# Fitting a nanobody to the helical surface of UPF0122 protein H9684_11735

A surface that mixes oily and charged side chains poses a double problem: a binder must cover the hydrophobic groups while leaving the polar ones either solvated or paired. The largely helical site on UPF0122 protein H9684_11735, from Bacillota, presented such a mixture. All structures and outcomes described here were predictions, unsupported by any affinity measurement.

Target sequence: MEISLLFDFYGDMLTEKQRDVVELYYNDDLSLAEIAENAGITRQGVRDSIKRAEAQLLEMEDRLGLARRFRSVREGFEAIQAAAREIQELNARFGYSREIEQRVQTILDLSRQLSEE

Starting nanobody: QVQLVESGGGLVQAGGSLRLSCAASGRDDSDGIFGWFRQAPGKEREFVAAIDGDNDETYYADSVKGRFTISRDNAKNTVYLQMNSLKPEDTAVYYCAATRNPLRFLLRRRNIDYWGQGTQVTVSS

In silico complex, binder last:
């Protein structure tokens, strides 16, 4: 499970210090030395804070499961889109139907809209 | 829209107990995660406890493990925080919070969507 995804779901449950350090490290790609300078602490203090935050994020996911539920829903939409595109390709190759094209395009549009909202 | 209303705060002696309640009203988003946060004067809001609306799994901040218990009453659409063995360090405004349905979360990438107004808990030494 990717830590940046877990941070999207559980970041508000971390302490401010942990949240700031994780943001700088995983999203802003700062080095440990750069983070230590910004936060006014040692490099080891930064590493310790990151490790504690990672452990908490993993435990939160083990207990609450938001990220795996999100992944399951996203995988479902991706499968729907793939199947719809296959139908679209078959329709173009074998006796094209405008009605089939319209319905497939509706499926693709709705699936994209729902997954992006 | 979900509205969250906290109650049950007050003044209590160290070592005592309080039970906070959070009533949810409005649209039925009860399948999400409900939680409690607290904010002491001059400090950032911090996580206390969370409960999953579907399976009642819970997670607690280390500072409250063993002392606080979060629970739900689905019939009343209410979340509770039972606080035992209270310490002066537990003094804070306690906020109820809720997450959105995971499907809507795809676009926002935010965990907490709804906040209550808060209830004061004061633990005297």
């Amino acid at each position: 499970m990717e830590i940046s995804l877990l941070f999207d779901f559980y970041g508000d449950m971390l302490t401010e210090k942990q949240r700031d350090v994780v943001e700088l490290y995983y999203n802003d790609d700062l080095s440990l030395a750069e983070i230590a300078e910004n936060a006014g602490i040692t490099r080891q203090g930064v590493r310790d804070s990151i490790k504690r935050a990672e452990a908490q994020l993993l435990e939160m996911e083990d207990r609450l499961g938001l990220a795996r539920r999100f992944r399951s829903v996203r995988e479902g939409f991706e499968a729907i889109q793939a199947a719809a595109r296959e139908i679209q390709e078959l329709n173009a190759r074998f006796g094209y139907s405008r009605e089939i094209e319209q319905r497939v395009q509706t499926i693709l549009d709705l699936s994209r809209q729902l997954s992006e909202e | 829209q979900v509205q969250l209303v906290e109650s049950g705060g007050g003044l209590v002696q160290a070592g005592g107990s309080l039970r906070l309640s959070c009533a949810a009203s409005g649209r039925d988003d009860s399948d999400g995660i409900f939680g409690w946060f607290r904010q002491a004067p001059g400090k950032e809001r911090e996580f206390v406890a969370a409960i999953d609306g579907d399976n009642d799994e819970t997670y607690y901040a280390d500072s409250v493990k063993g002392r606080f218990t979060i629970s739900r009453d689905n019939a009343k659409n209410t979340v509770y925080l039972q606080m035992n063995s209270l310490k002066p360090e537990d003094t804070a405004v306690y906020y109820c919070a809720a997450t959105r349905n995971p499907l809507r979360f795809l676009l926002r990438r935010r965990n907490i969507d709804y906040w209550g107004q808060g209830t004061q808990v004061t633990v005297s030494s």

Numbering ran sequentially along each chain and followed no antibody scheme. A script chose the mutations, always in the binder, and each variant was compared with the template, the best design up to that point. At the outset, the binder's first two complementarity-determining loops, CDR1 and CDR2, met the target between Glu59 and Arg69, while CDR3 reached target residues including Phe9, Asp12, Phe70 and Val73.

## Phe105→Ser + Asn111→His + Ile112→Val

In CDR3, Phe105 grazed target Phe9, Asn111 lay against that residue and hydrogen-bonded to its backbone, and Ile112 rested on target Asp12. The three mutations amounted to a large predicted loss for binding. No reliable pose emerged, so disruption of the contacts at binder positions 111 and 112 was only a possible cause.

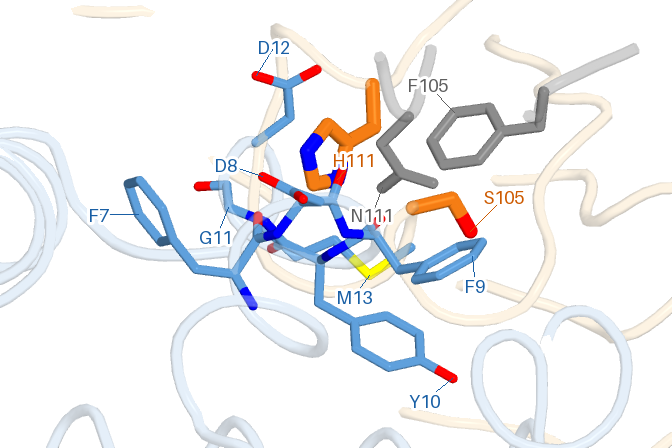
Asn111→His and Phe105→Ser overlaid on the template's pose near target Phe9 and Asp12, with old side chains gray, new ones orange and target residues blue. These views use one predicted model apiece and draw its polar contacts as dashes; the description keeps to bonds found in a majority of the models.

## Ile33→Leu + Phe105→Leu + Leu106→His

Ile33 of CDR1 sat against target Leu64 and Leu66. In CDR3, Phe105 brushed target Phe9 and Leu106 contacted target Phe70 and Ser115. The computed effect of replacing them was strongly negative, and the variant could not be placed with confidence. Polar histidine or the altered branching at position 33 may have fitted these mostly hydrophobic neighbours poorly.

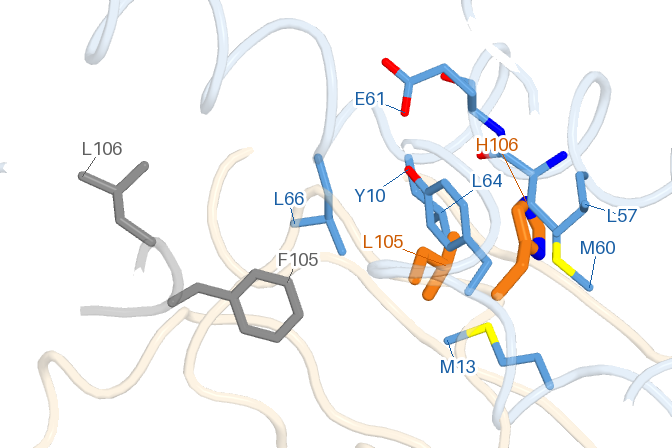
Leu106→His and Phe105→Leu overlaid on the template's pose near target Tyr10, Met13 and Leu66.

## Phe105→Ser + Leu106→Ser + Arg109→Ile

Phe105 and Arg109 only skimmed target Phe9 and Asp8, respectively, whereas Leu106 leaned on target Phe70 and Ser115. Predicted affinity rose with this CDR3 variant, which became the template.

The binder shifted, and Ile109 settled against target Asp12, hydrogen-bonding to it through its own backbone. Both serines made only light contacts. Binder Tyr59, Asp62 and Arg104 gained target Met13, Gln56 and Glu117, respectively, while binder Phe37, Glu44 and Asn111 lost packing. Smaller side chains may have let the loop reseat, although no single mutation could be credited.

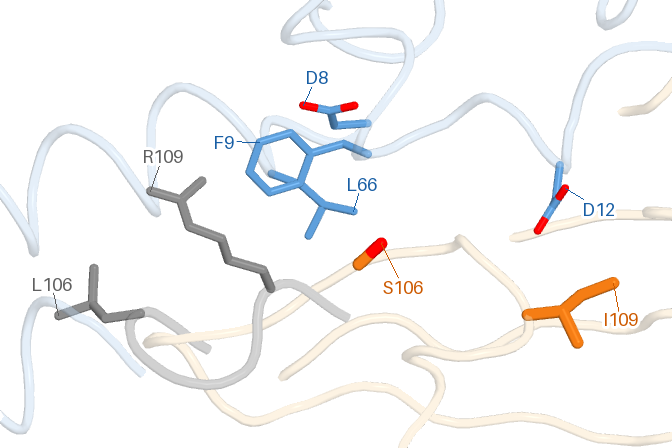
Leu106→Ser and Arg109→Ile near target Asp8, Phe9, Asp12 and Leu66, with the old binder superposed.

## Gly32→Gln + Asp52→Asn + Leu103→Arg

Gly32 of CDR1 had no steady partner, Asp52 of CDR2 formed a salt bridge with target Arg69, and Leu103 of CDR3 covered target Val73 and Phe77. Modelled affinity after these mutations turned out higher, and all were carried forward.

Gln32 remained free, while Asn52 hydrogen-bonded to the backbone of target Arg63 and Leu64. Arg103 kept the hydrophobic contacts, adding a hydrogen bond to the backbone of target Leu114 and a salt bridge with target Glu117. Arginine plausibly suited this boundary because its aliphatic stem could stand in for leucine while its charged tip reached polar groups, though its share of the gain was not isolated.

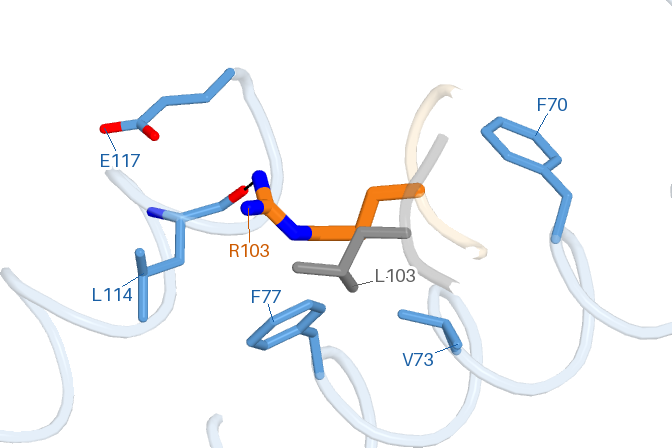
Leu103→Arg among target Val73, Phe77, Leu114 and Glu117.

## Ser106→Gly + Ile109→Val

In the new template, Ser106 lay against target Phe9 and Ile109 held target Asp12. Swapping in glycine and valine left a nanobody predicted to bind more weakly. Gly106 had no steady contact, and Val109 lost the hydrogen bond, merely brushing target Asp8 and Phe9. Added flexibility and reduced bulk may have loosened the loop.

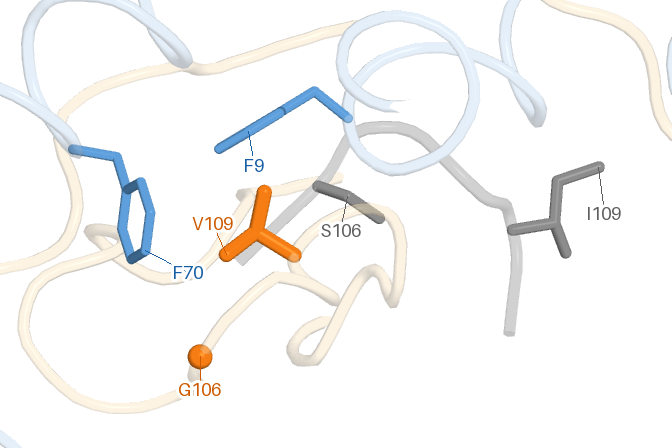
Ile109→Val and Ser106→Gly with target Phe9 and Phe70, the old binder superposed.

## Glu57→Ser + Arg104→Leu + Ile109→Thr

Glu57 of CDR2 formed a salt bridge with target Arg63, Arg104 hydrogen-bonded to the backbone of target Glu117, and Ile109 engaged target Asp12. The combined change seemed to hurt predicted binding.

In a shifted pose, Ser57 still touched target Arg63, Leu104 moved onto target Arg74, Phe77 and Ser115, and Thr109 had no steady partner. The new leucine packing apparently did not repay the contacts surrendered.

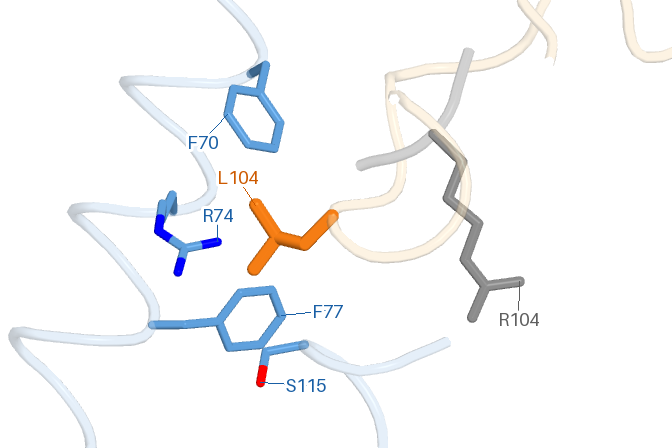
Arg104→Leu near target Arg74, Phe77 and Ser115, with the old binder superposed.

## Glu57→Thr + Arg104→Leu

This variant again replaced the partners of target Arg63 and Glu117, but kept binder Ile109. It represented a computed loss for binding. Thr57 exchanged the salt bridge for a hydrogen bond to the backbone of target Arg63, and Leu104 touched target Glu117 without bonding to it. Leucine's inability to donate a side-chain hydrogen bond offered an explanation consistent with both Leu104 variants.

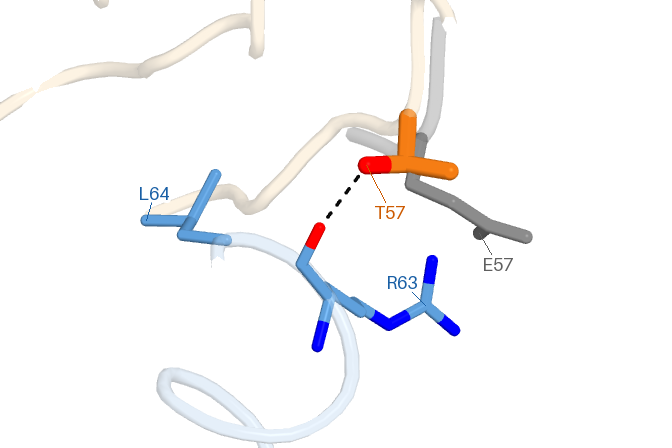
Glu57→Thr beside target Arg63 and Leu64.

## Pro102→Arg + Ser105→Tyr

Pro102 of CDR3 rested on target Arg69 and Val73, and Ser105 grazed target Phe9. The modelled effect of the pair of mutations was negative. Arg102 found no stable contact, Tyr105 lay against target Leu66 and Arg69, and binder Asp31 lost its backbone hydrogen bond to that arginine. Proline's rigidity may have helped shape the loop, or tyrosine may have displaced its neighbours.

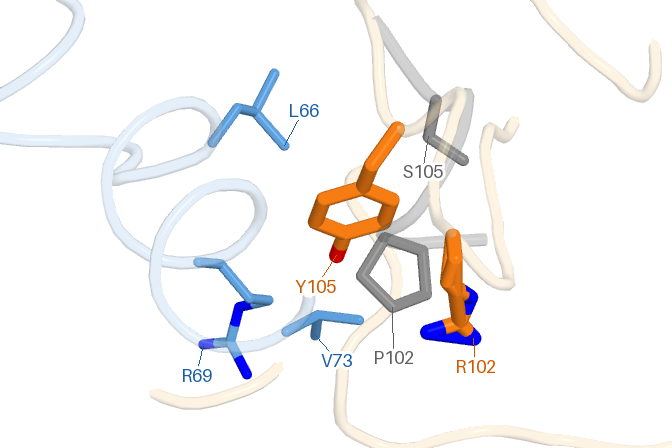
Ser105→Tyr and Pro102→Arg near target Leu66, Arg69 and Val73.

## Arg104→Tyr + Leu107→Ile + Ile109→Val

Leu107 of CDR3 nestled among target Tyr10, Met13 and Leu66, its backbone hydrogen-bonded to that of target Phe9. Arg104 and Ile109 held target Glu117 and Asp12, respectively. Expected affinity for this variant fell below the template's.

The pose moved, and Tyr104 spread over target Arg74, Phe77 and Ser115 and hydrogen-bonded to target Glu78. Ile107 and Val109 scarcely reached target Asp8. Branching close to the backbone may have kept isoleucine out of leucine's niche.

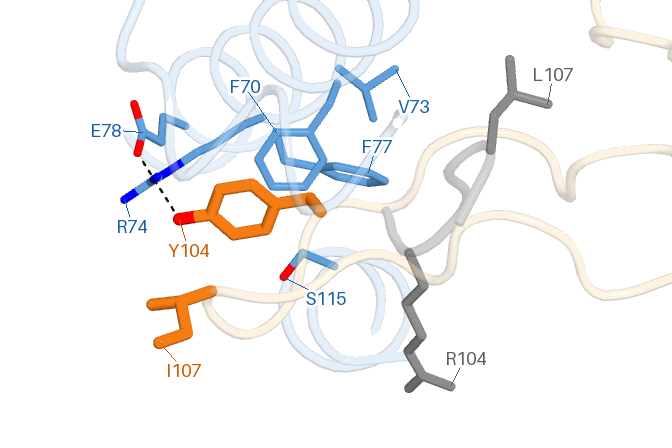
Arg104→Tyr and Leu107→Ile with target Arg74, Phe77 and Glu78, the old binder superposed.

## Ser105→Val + Leu107→Phe + Arg108→Asn

Ser105 skimmed target Phe9, and Leu107 filled its hydrophobic niche. Arg108 lay over target Gly11, paired its charge with target Asp12 and hydrogen-bonded to the backbone of target Phe7. Predicted affinity after their replacement turned out lower.

All three new residues made only glancing contacts, and binder Arg103 lost its polar links. Phenylalanine was perhaps too large for the niche, and short, neutral asparagine could not reproduce the salt bridge.

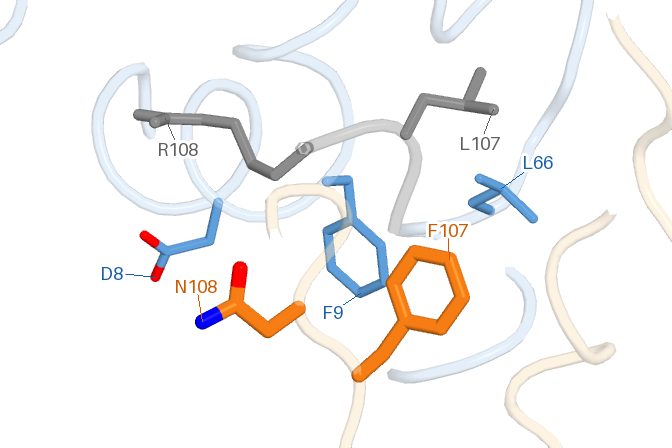
Leu107→Phe and Arg108→Asn near target Asp8, Phe9 and Leu66, with the old binder superposed.

## Tyr59→Phe + Ser106→Phe

Tyr59 of CDR2 lay across target Met13, Glu59 and Met60, while Ser106 adjoined target Phe9. Introducing both phenylalanines left a far weaker binder in the predictions, without a dependable pose. Crowding at position 106 and loss of the tyrosine hydroxyl were both plausible causes.

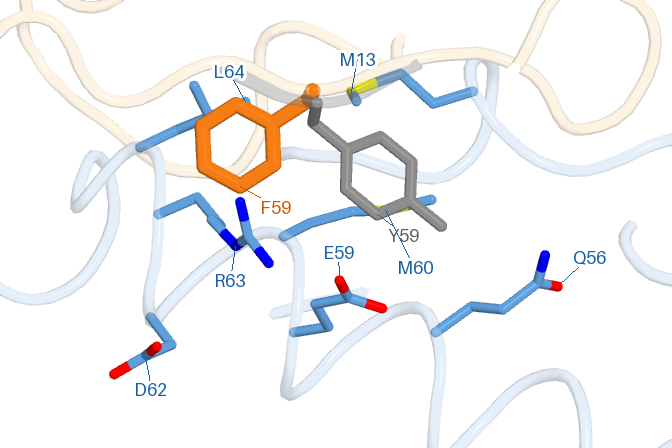
Tyr59→Phe overlaid on the template's pose near target Met13, Glu59 and Met60.

## Ile33→Thr + Thr58→Ile

Ile33 covered target Leu64 and Leu66, and the backbone of Thr58 in CDR2 hydrogen-bonded to target Arg63. This exchange seemed to hurt computed binding severely, and no convincing complex resulted. Threonine at position 33 would have offered the leucines less hydrophobic surface, but the effect at position 58 could not be separated.

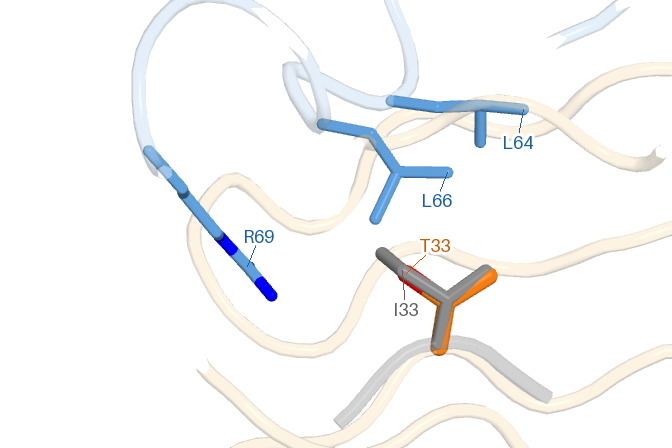
Ile33→Thr overlaid on the template's pose near target Leu64, Leu66 and Arg69.

## Asp54→Leu + Ser106→Tyr + Leu107→Arg

Asp54 of CDR2 formed a salt bridge with target Arg69, Ser106 met target Phe9, and Leu107 contacted target Tyr10, Met13 and Leu66. Together the mutations were a large predicted loss, leaving the pose uncertain. Forcing a charge into the hydrophobic niche was a likely liability, alongside the removed salt bridge and the bulky tyrosine.

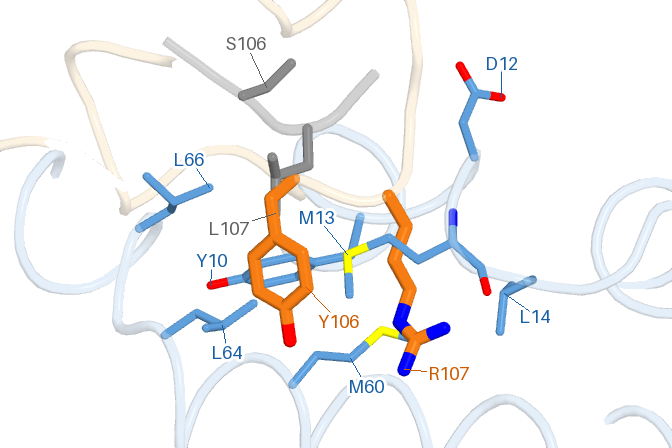
Leu107→Arg and Ser106→Tyr overlaid on the template's pose near target Tyr10, Met13 and Leu66.

## Asn55→Gly + Tyr59→Phe + Arg108→His

Asn55 of CDR2 brushed target Arg63, Tyr59 spanned target Met13, Glu59 and Met60, and Arg108 gripped target Phe7, Gly11 and Asp12. The modelled effect of the mutations was strongly negative, and no trustworthy pose was found. Histidine probably lacked arginine's reach and charge, although this second severe loss involving Tyr59→Phe also cast suspicion on that mutation.

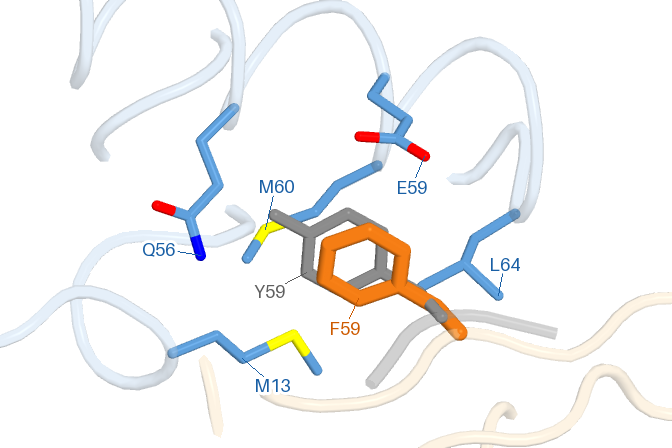
Tyr59→Phe among target Met13, Gln56, Glu59, Met60 and Leu64.

## Ala50→Ser + Arg103→Gln + Ser106→Gly

Ala50 of CDR2 touched target Leu64, Arg103 spanned target Val73, Phe77, Leu114 and Glu117, and Ser106 met target Phe9. Predicted affinity for this variant fell sharply. Gln103 contacted only target Arg69, while Ser50 and Gly106 made faint contacts. Weakening several separate footholds at once probably explained the size of the drop.

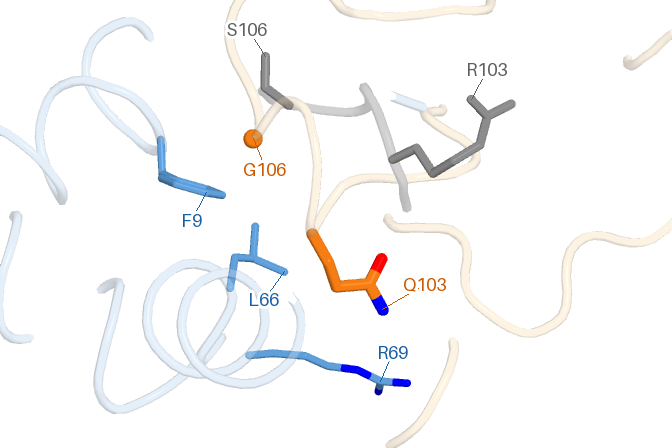
Arg103→Gln and Ser106→Gly near target Phe9, Leu66 and Arg69, with the old binder superposed.

## Glu57→Ser + Asn111→Leu

Glu57 lay along target Arg63 and formed a salt bridge with it, whereas Asn111 no longer had a steady partner. Computed affinity after these mutations turned out higher, and the variant became the template.

Ser57 stayed against target Arg63 and hydrogen-bonded to its backbone, so the salt bridge appeared dispensable. Leu111 made no steady contact, leaving any contribution from it unexplained. The earlier loss involving Glu57→Ser thus probably arose from its companion mutations.

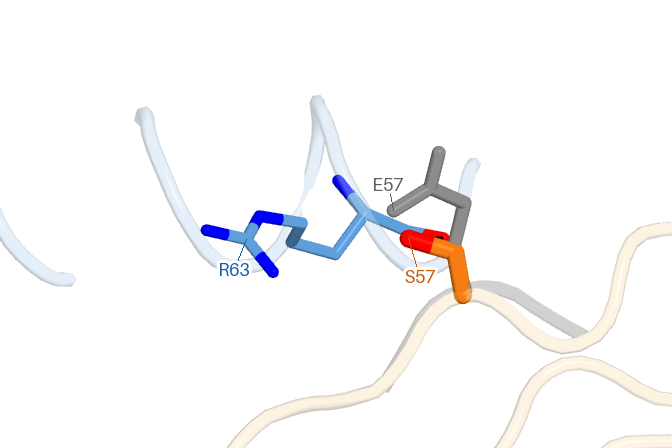
Glu57→Ser beside target Arg63.

## Ile33→Thr + Asn55→Gln + Ser57→Trp

Ile33 bridged target Leu64 and Leu66, Asn55 grazed target Arg63, and Ser57 bonded to that arginine's backbone. Swapping in the new residues left a nanobody expected to bind far more weakly.

Thr33 retained only target Leu66, Gln55 disengaged, and Trp57 touched target Arg63 without the hydrogen bond. Binder Asn52 also lost its bond to that residue. Poorer hydrophobic cover fitted both Thr33 variants, though tryptophan may also have disturbed CDR2.

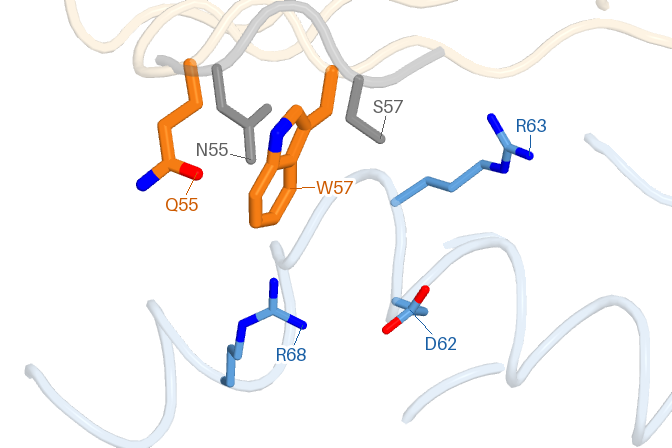
Ser57→Trp and Asn55→Gln near target Asp62, Arg63 and Arg68.

## The final design and the preferences of the site

The best design carried Gly32→Gln + Asp52→Asn + Glu57→Ser + Leu103→Arg + Phe105→Ser + Leu106→Ser + Arg109→Ile + Asn111→Leu. It was predicted to bind far better than the starting nanobody, although its interface was modelled with only moderate confidence.

Final sequence: QVQLVESGGGLVQAGGSLRLSCAASGRDDSDQIFGWFRQAPGKEREFVAAINGDNDSTYYADSVKGRFTISRDNAKNTVYLQMNSLKPEDTAVYYCAATRNPRRSSLRIRLIDYWGQGTQVTVSS

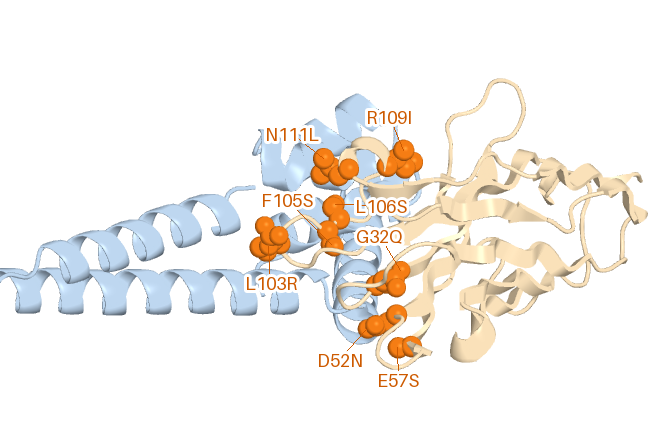
The final complex, with the target pale blue, the binder pale orange and side chains that differ from the start as orange spheres.

The predictions favoured a CDR3 that hydrogen-bonded along the target backbone from Phe7 to Phe9. This called for a small serine at binder position 106, leucine at 107 against target Tyr10, Met13 and Leu66, and arginine at 108 and isoleucine at 109 on target Asp12. Arginine at 103 covered target Val73 and Phe77 while reaching the backbone of target Leu114.

Elsewhere, the models favoured binder Ile33, Phe47, Ala50 and Tyr59 over the target's leucines and methionines, short polar residues at 52 and 57 for the backbone around target Arg63, and binder Asp31 opposite target Arg69.

They disfavoured variants with glycine or aromatic residues at binder position 106, threonine at 33, phenylalanine at 59, smaller residues at 109, or replacements of Pro102, Arg104, Leu107 or Arg108. Because mutations always came in groups, each of these preferences remained an inference.